Mutating a minibinder against a polymerase beta nucleotidyltransferase domain protein

The target is a bacterial polymerase beta nucleotidyltransferase domain-containing protein.

Target sequence: MRIVTTQYVGQLKTDPLPGDKTTLEDRSLAQITAILAEAFQDKSCSFYLFGSRATGTNNPVSDFDIAIETADDISGELSLAREHLEESNIPYIVDLVDLQATSSEFASKVQQEGFVLWRN

Starting binder sequence: SILSDIESLKVFAENTKRRAEKLYRRTGGEEEEILLEELDVLEAQISYVESKVKNGELSIAEAYYLYNKLLPIAKALRRMLVAIARKRAQQ

Co-folded model of the target and the binder:
């Protein structure tokens, strides 16, 4: 499986803390990515950050809104990923959206305005 | 570091509370009210530990003992939020 990573740059609105090279948001996104990569490792998917963090209108407590573009049935993978996120120490709420279950207008908007986090 | 871990725990509790408050405003449910009361207690406990660490009143080991007591509570309250939200979506 090939992992293509688009660097999550410019989405961060805060300076790093003194003595810490990454923000809490950066570390949390890395943890989210690891959980999602494992849960969806056998599926062909693209993952987009959307919502306030993608448009730069977020505040320090904003959710991570992540959309999944795929042609596969991912209901099992979504359920597993949500369970792992709930059980994790990640301090942010993560909202996962299967673009197949949304309107074509919403899916197009996410693809236009969102940032690709990675593709399987 | 213990202070970095406490900061993460504060954010954890804040996010759970924000979402629980939003749910409670829509539903007025008793379960939501109980959850909010427990989140208030958790936030106070986290603030207490943070204050003691910042004032040099706890060793690192003592601080992590308390942190390791609070983290499972935070996770249990987030699971409670998810369960309540799921139940309300079915009603």
């Amino acid at each position: 499986m090939r992992i293509v990573t688009t660097q999550y740059v410019g989405q961060l609105k805060t300076d790093p803390l003194p003595g810490d090279k990454t923000t809490l948001e950066d570390r949390s996104l890395a943890q989210i990515t690891a959980i999602l990569a494992e849960a969806f490792q056998d599926k062909s998917c693209s993952f987009y950050l959307f919502g306030s963090r993608a448009t730069g209108t977020n505040n320090p407590v904003s959710d991570f809104d992540i959309a999944i573009e795929t042609a596969d049935d991912i209901s099992g993978e979504l359920s597993l990923a949500r369970e792992h996120l709930e059980e994790s120490n990640i301090p942010y709420i993560v909202d996962l959206v299967d673009l197949q279950a949304t309107s074509s207008e919403f899916a197009s908007k996410v693809q236009q305005e969102g940032f690709v986090l990675w593709r399987n | 570091s213990i202070l970095s871990d406490i900061e993460s725990l504060k954010v954890f509790a804040e996010n759970t509370k924000r979402r629980a408050e939003k749910l409670y405003r829509r539903t007025g449910g008793e379960e939501e009210e109980i959850l909010l009361e427990e989140l208030d207690v958790l936030e106070a406990q986290i603030s207490y530990v943070e204050s003691k660490v910042k004032n040099g009143e706890l060793s690192i080991a003592e601080a992590y003992y308390l942190y390791n007591k609070l983290l499972p509570i935070a996770k249990a309250l987030r699971r409670m939020l998810v369960a309540i939200a799921r139940k309300r979506a079915q009603q």

All structures and binding outcomes described here are computed, and none has been measured.

The first variant, N15Q + R78L, lengthens an amide side chain in the binder's first helix and replaces a positive charge in its third helix with a hydrophobic group. The starting design, which serves as the parent sequence, cannot be placed reliably on the target, so neither original residue has known contacts. The variant is predicted to bind worse. Its placement is also uncertain, and the effects of the two mutations cannot be separated.

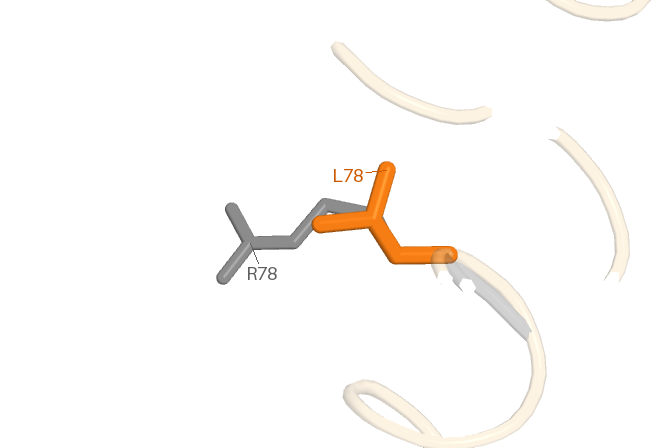
R78L is shown with the old binder laid onto the new pose, with the old side chain gray and the new one orange; target residues, blue in close-ups, are too distant to be drawn here. The close-ups each come from a single predicted structure, whose polar contacts are dashed; a bond that most other predictions lack is treated as absent in the text.

R78E reverses the charge at the same third-helix position, where the arginine has no assigned partner. Predicted binding is reduced. No dependable complex emerges to show why.

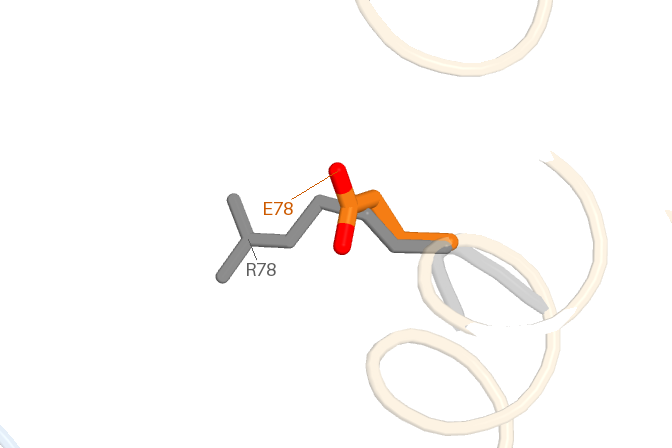
R78E is shown with the old binder laid onto the new pose and no target residue near enough to draw.

K75S acts about one helical turn earlier, exchanging a long, positive side chain of unknown contacts for a short hydroxyl group. This variant is expected to be a weaker binder. Serine gives up both reach and charge, but without a settled pose neither can be tied to the result.

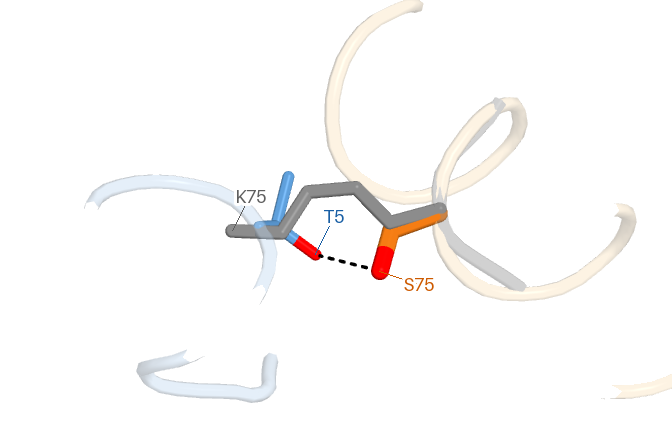
K75S appears with target T5, the old binder laid onto the new pose.

R78N puts a short, neutral amide in place of the third-helix arginine. It is predicted to bind worse, and its position on the target is unresolved. Leucine (alongside N15Q), glutamate and asparagine have now all fared worse here, which suggests that the length or charge of arginine is useful.

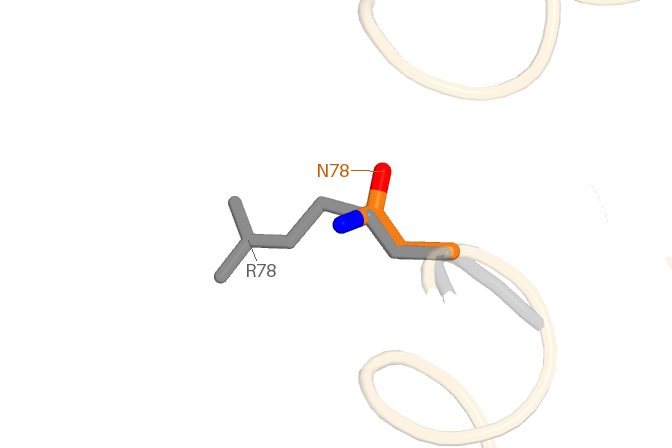
R78N is shown with the old binder superimposed on the new pose and no target residue in drawing range.

F12L trades an aromatic ring in the first helix, with no established contacts, for a smaller, branched hydrophobic group. Predicted binding is reduced. Hydrophobicity alone may be insufficient at this position, although the modelled complex is too uncertain to confirm that.

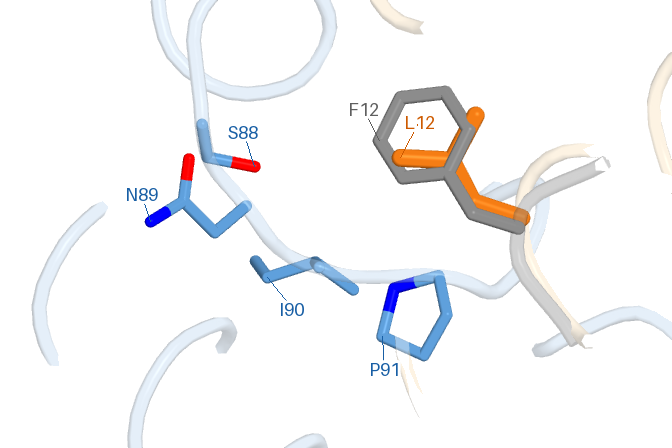
F12L is shown with target S88, N89, I90 and P91.

K75R + V82K swaps one positive side chain for another and adds a further positive charge two turns along the third helix. Neither original residue has a defined partner. The pair is expected to make a weaker binder, and there are no trustworthy contacts to indicate which mutation is responsible.

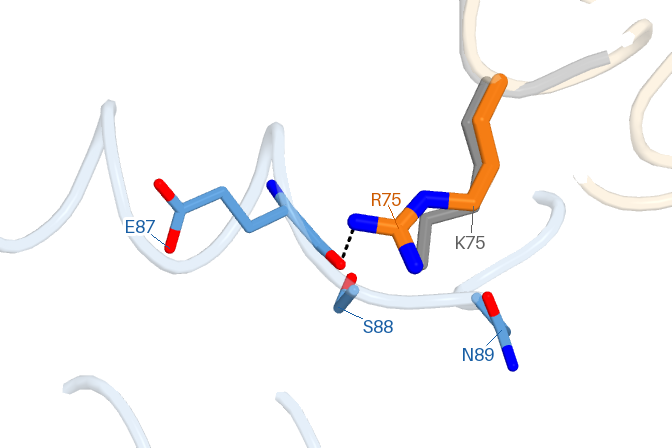
K75R is shown with target E87, S88 and N89.

L71G removes a third-helix side chain whose contacts are likewise unknown. The variant is predicted to bind worse and has no reliable pose. Glycine makes a backbone more flexible, so a less stable helix is one possible cause.

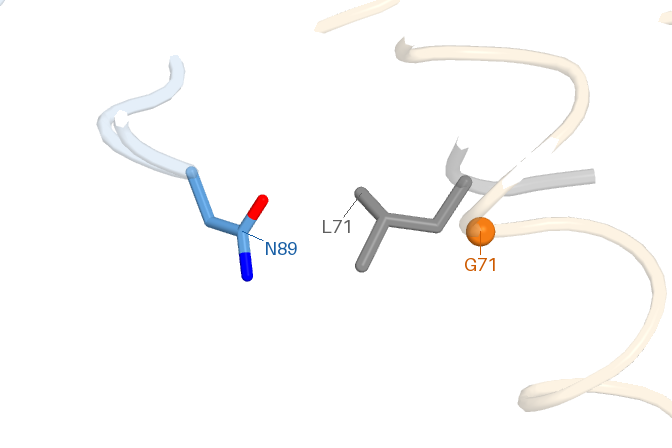
L71G is shown with target N89.

V11L enlarges a hydrophobic residue of the first helix by one carbon. What the valine touches in the parent sequence cannot be said. Predicted binding is reduced, and the uncertain placement of the variant leaves the result unexplained.

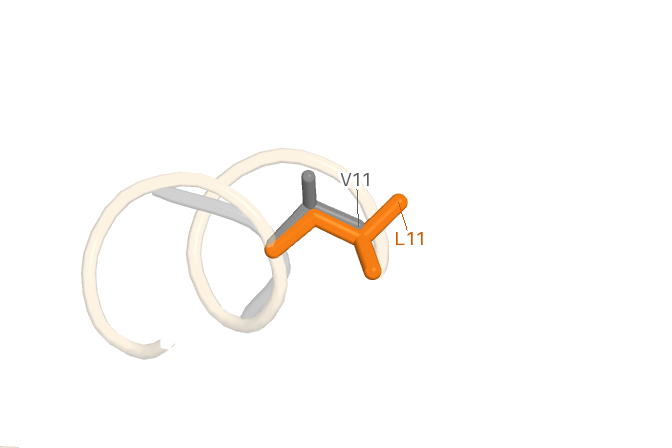
V11L is shown with the old binder laid onto the new pose and no target residue close enough to include.

S8R + F12Y alters two first-helix residues a turn apart, both without assigned partners, introducing a long positive side chain and adding a hydroxyl to the aromatic ring. This variant is expected to be a weaker binder. It finds no definite site on the target, and the starting design remains the parent sequence.

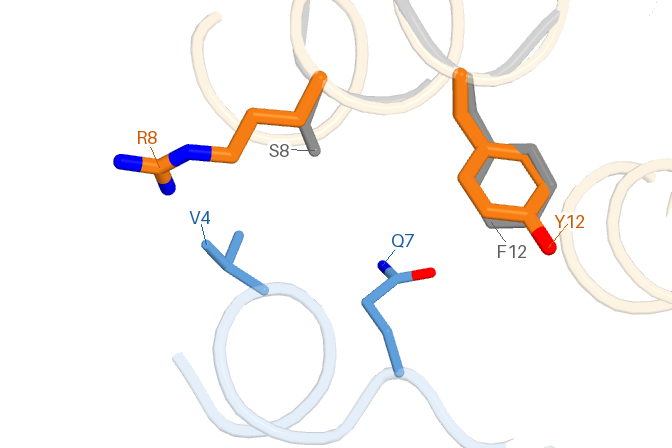
S8R + F12Y appears with target V4 and Q7, the old binder laid onto the new pose.

E14A cuts a negative side chain in the first helix, again of unknown contacts, back to a methyl group. Predicted binding is greatly improved, and the binder now takes up a well-defined position. A14 rests against V61 in a target loop, while the first and third helices also meet the target stretch from E86 to I93. A plausible reading is that glutamate is too large or too charged to lie beside the hydrophobic V61, particularly with the acidic target D63 in the same loop. Alanine also favors helix formation. E14A is carried forward into the parent sequence.

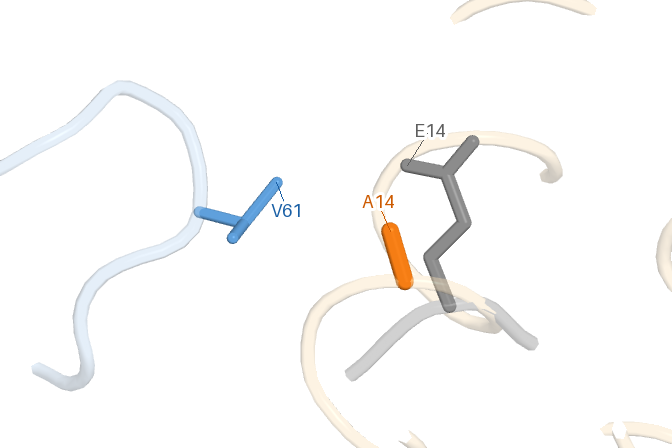
E14A is shown with target V61.

N15E places a negative charge at the next position. In the parent sequence, N15 forms hydrogen bonds to the backbone of target V61 and I93 and to target D63, and lies against target Y92 and I93. The variant is predicted to bind far worse, and the defined pose is lost. Glutamate's carboxylate cannot donate hydrogen bonds as the amide does, and it would probably be repelled by target D63 in a space with little access to water.

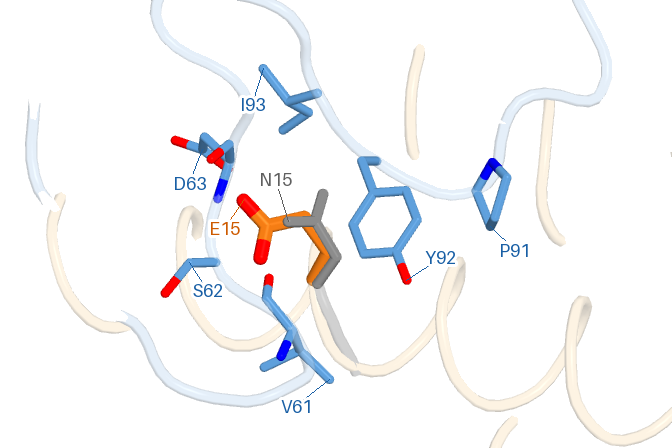
N15E is laid onto the earlier design's pose, with target V61, S62, D63, P91, Y92 and I93.

K75I + R86Y removes two positive charges from the third helix. K75 hydrogen-bonds to the backbone of target E87 and to target N89, while the binder's R86 forms a salt bridge with target E86. Predicted binding is greatly reduced, and the variant can no longer be placed with confidence. Isoleucine has no side-chain donor and tyrosine has no positive charge, so either mutation, or both, could account for the loss.

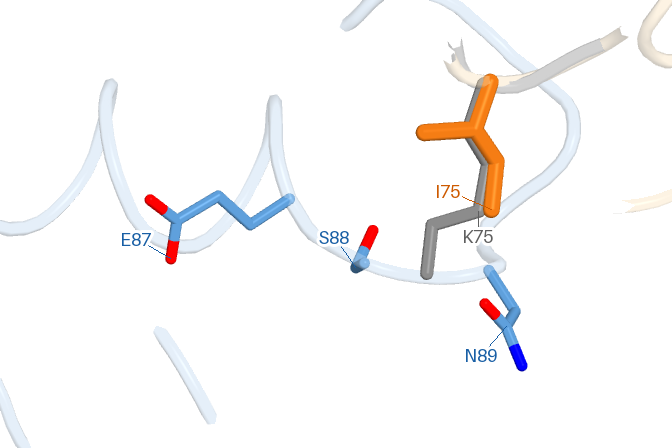
K75I is laid onto the earlier design's pose, with target E87, S88 and N89.

F12Y + R78S changes two residues that approach one target loop from different helices. F12 lies against target N89, I90 and P91, and R78 hydrogen-bonds to the backbone of target S88 and I90. The variant is expected to be a much weaker binder, with no dependable pose. Serine is probably too short to reach that backbone, and the tyrosine hydroxyl may be hard to accommodate against the loop. Neither mutation is isolated, although the result agrees with the earlier losses at both positions.

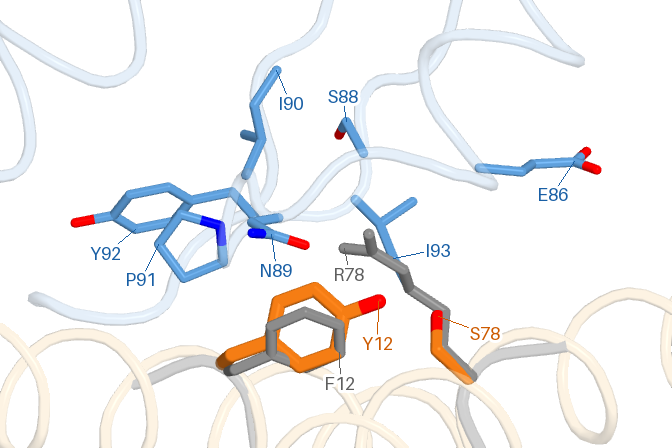
F12Y + R78S is laid onto the earlier design's pose, with target residues including S88, N89, I90 and P91.

A14I puts a larger, branched hydrophobic group where alanine rests on target V61. It is predicted to bind worse. Despite its size, isoleucine only grazes V61, and contacts shift elsewhere. The binder's N15 loses its hydrogen bonds to target D63 and the V61 backbone, and its S8 leaves target L24. In exchange, N15 bonds to the backbone of target P91, the binder's R18 forms a salt bridge with target D63, and its L71 settles against target N89. The extra bulk seems to nudge the binder into a less favorable fit, suggesting that position 14 needs to be small as well as uncharged.

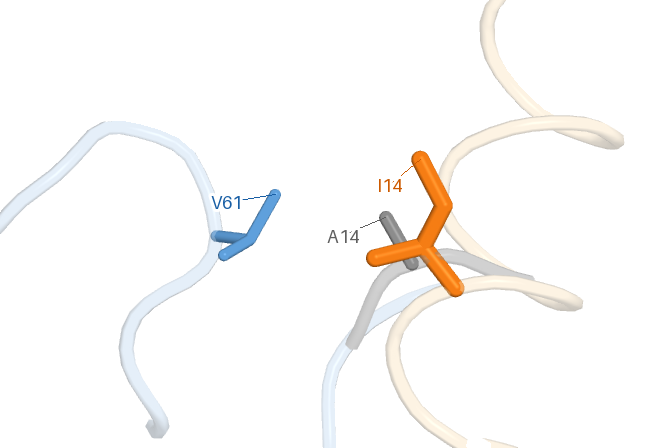
A14I is shown with target V61.

L71N substitutes a polar amide for a third-helix leucine that only brushes target N89. Predicted binding is sharply reduced, and the binder's placement becomes uncertain. So slight a contact does not explain so large an effect. Asparagine, like the glycine tried earlier, is less hydrophobic than leucine and a poorer helix former, so the cost may lie in the binder's own structure.

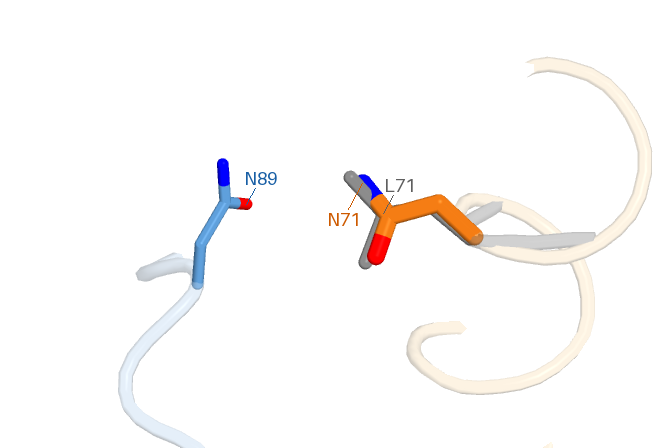
L71N is laid onto the earlier design's pose, with target N89.

V82Y introduces an aromatic ring in the third helix, where valine lies against target E86. The variant is predicted to bind better. Tyrosine keeps the same partner, so no new contact accounts for the gain, but its broad ring may cover the carbon portion of the glutamate side chain more fully. V82Y joins E14A in the parent sequence.

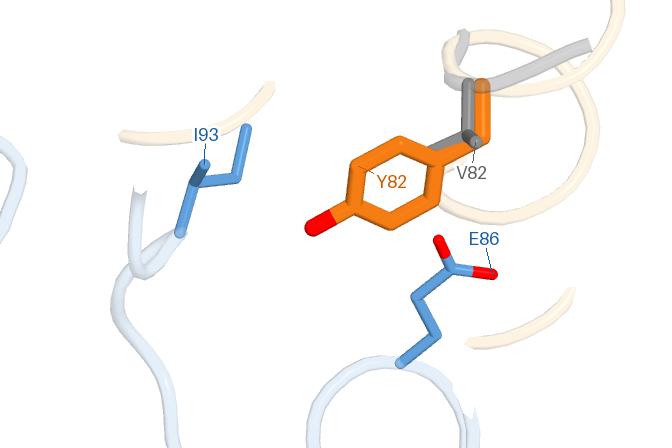
V82Y is shown with target E86 and I93.

S4D + N15A changes two polar residues of the first helix. S4 hydrogen-bonds to target R27, while N15 bonds to target D63 and the backbone of target V61 and I93, and also lies against target Y92 and I93. This variant is expected to be a stronger binder, and it becomes the parent sequence. All of those hydrogen bonds disappear. D4 makes only marginal contact with target R27, and A15 lightly touches target V61, P91, Y92 and I93.

The contacts alone do not explain the improvement, and neither mutation can take sole credit. Aspartate may benefit from long-range attraction to target R27, or from lying near the start of a helix, where negative charge is favorable. Alanine may stabilize the helix and avoid the cost of stripping water from an amide. Since the hydrogen bonds of N15 prove dispensable here, the earlier N15E result more likely reflects added charge or bulk than lost bonds.

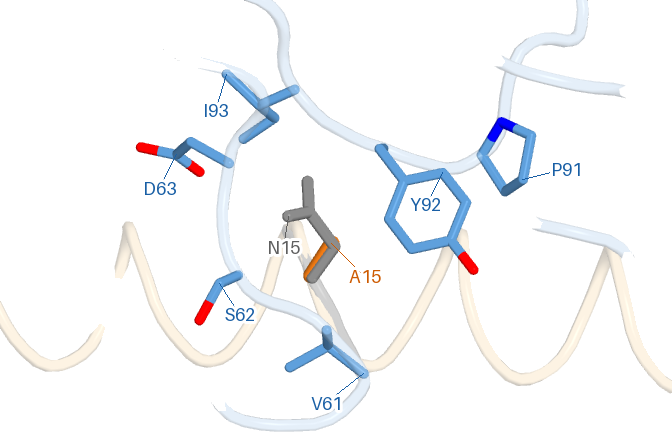
N15A is shown with target V61, S62, D63, P91, Y92 and I93.

R19Y places a neutral aromatic residue one turn farther along the first helix, where arginine forms salt bridges with target D63 and D95 and leans on target I93. Predicted binding is reduced. Tyrosine preserves the contact with I93 but loses both salt bridges. The binder's K22 now pairs with target D63, which apparently does not make up for an arginine that engages two acidic residues at once.

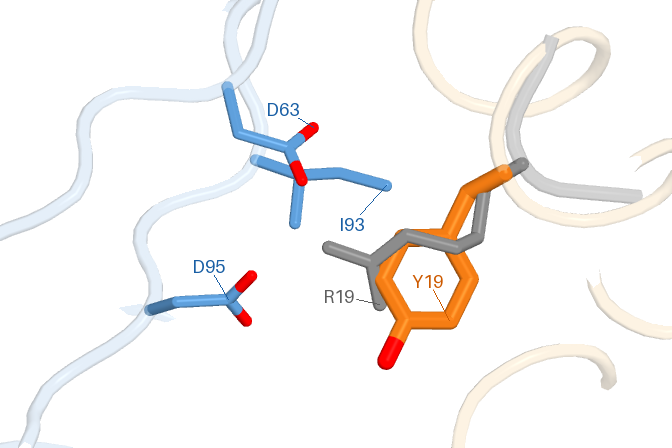
R19Y is shown with target D63, I93 and D95.

L71F replaces the leucine that skims target N89 with a larger, aromatic side chain. Predicted binding is essentially unchanged, and the parent sequence keeps its leucine. Phenylalanine makes fuller contact with N89 to no evident benefit. Taken with the glycine and asparagine variants, this suggests that position 71 needs a sizeable hydrophobic residue compatible with a helix more than it needs close contact with the target.

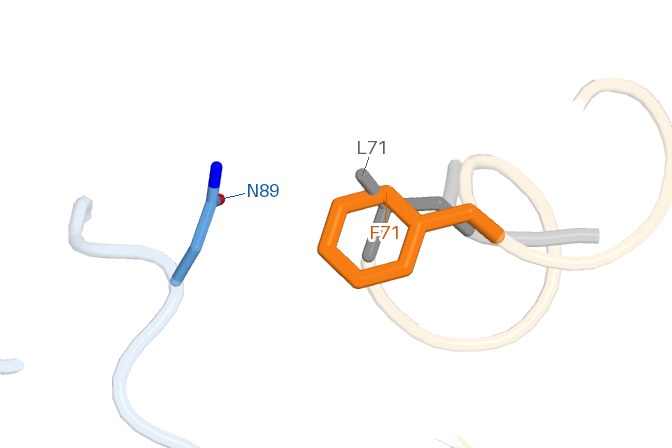
L71F is shown with target N89.

The best design overall carries S4D + E14A + N15A + V82Y. It has a confidently modelled interface and is predicted to bind far better than the starting design.

Final binder sequence: SILDDIESLKVFAAATKRRAEKLYRRTGGEEEEILLEELDVLEAQISYVESKVKNGELSIAEAYYLYNKLLPIAKALRRMLYAIARKRAQQ

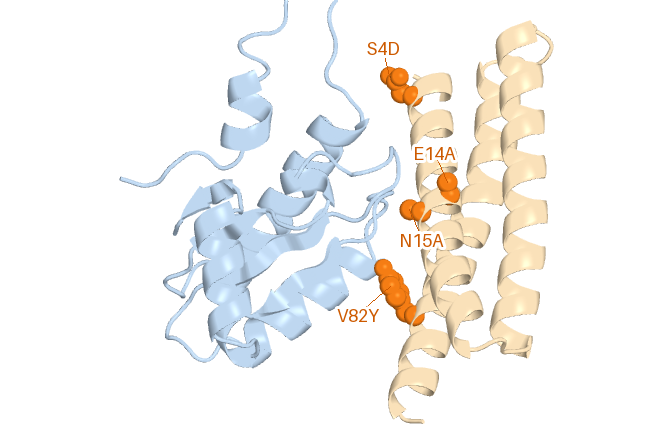
The whole final complex is shown with the target pale blue, the binder pale orange and the side chains that differ from the start as orange spheres.

Against this target, the predictions favor a binder that lays two helices across a site made largely of loops, with small side chains facing target V61. Alanine at binder position 14 is the clearest preference, and alanine at 15 does well in combination with aspartate at 4. Other first-helix residues supply packing: E7, S8 and V11 meet target L24, V11 also meets target P91 and Y92, F12 covers target N89 to P91, and R18 lies against target V61.

Around this packing, the predictions favor long, positive side chains that reach acidic groups or exposed backbone. The binder's R19 pairs with target D63 and D95, its K75 bonds to target N89 and the backbone of E87 and S88, and its R78 bonds to the backbone of target I90 and P91 in the final model. Tyrosine is preferred to valine at binder position 82, against target E86, and either leucine or phenylalanine serves at 71. The binder changes to avoid, as judged by predicted binding, are negative charge at 14 or 15, branched bulk at 14, glycine or asparagine at 71, leucine at 11 or 12, and removal of the positive side chains at 19, 75 and 78.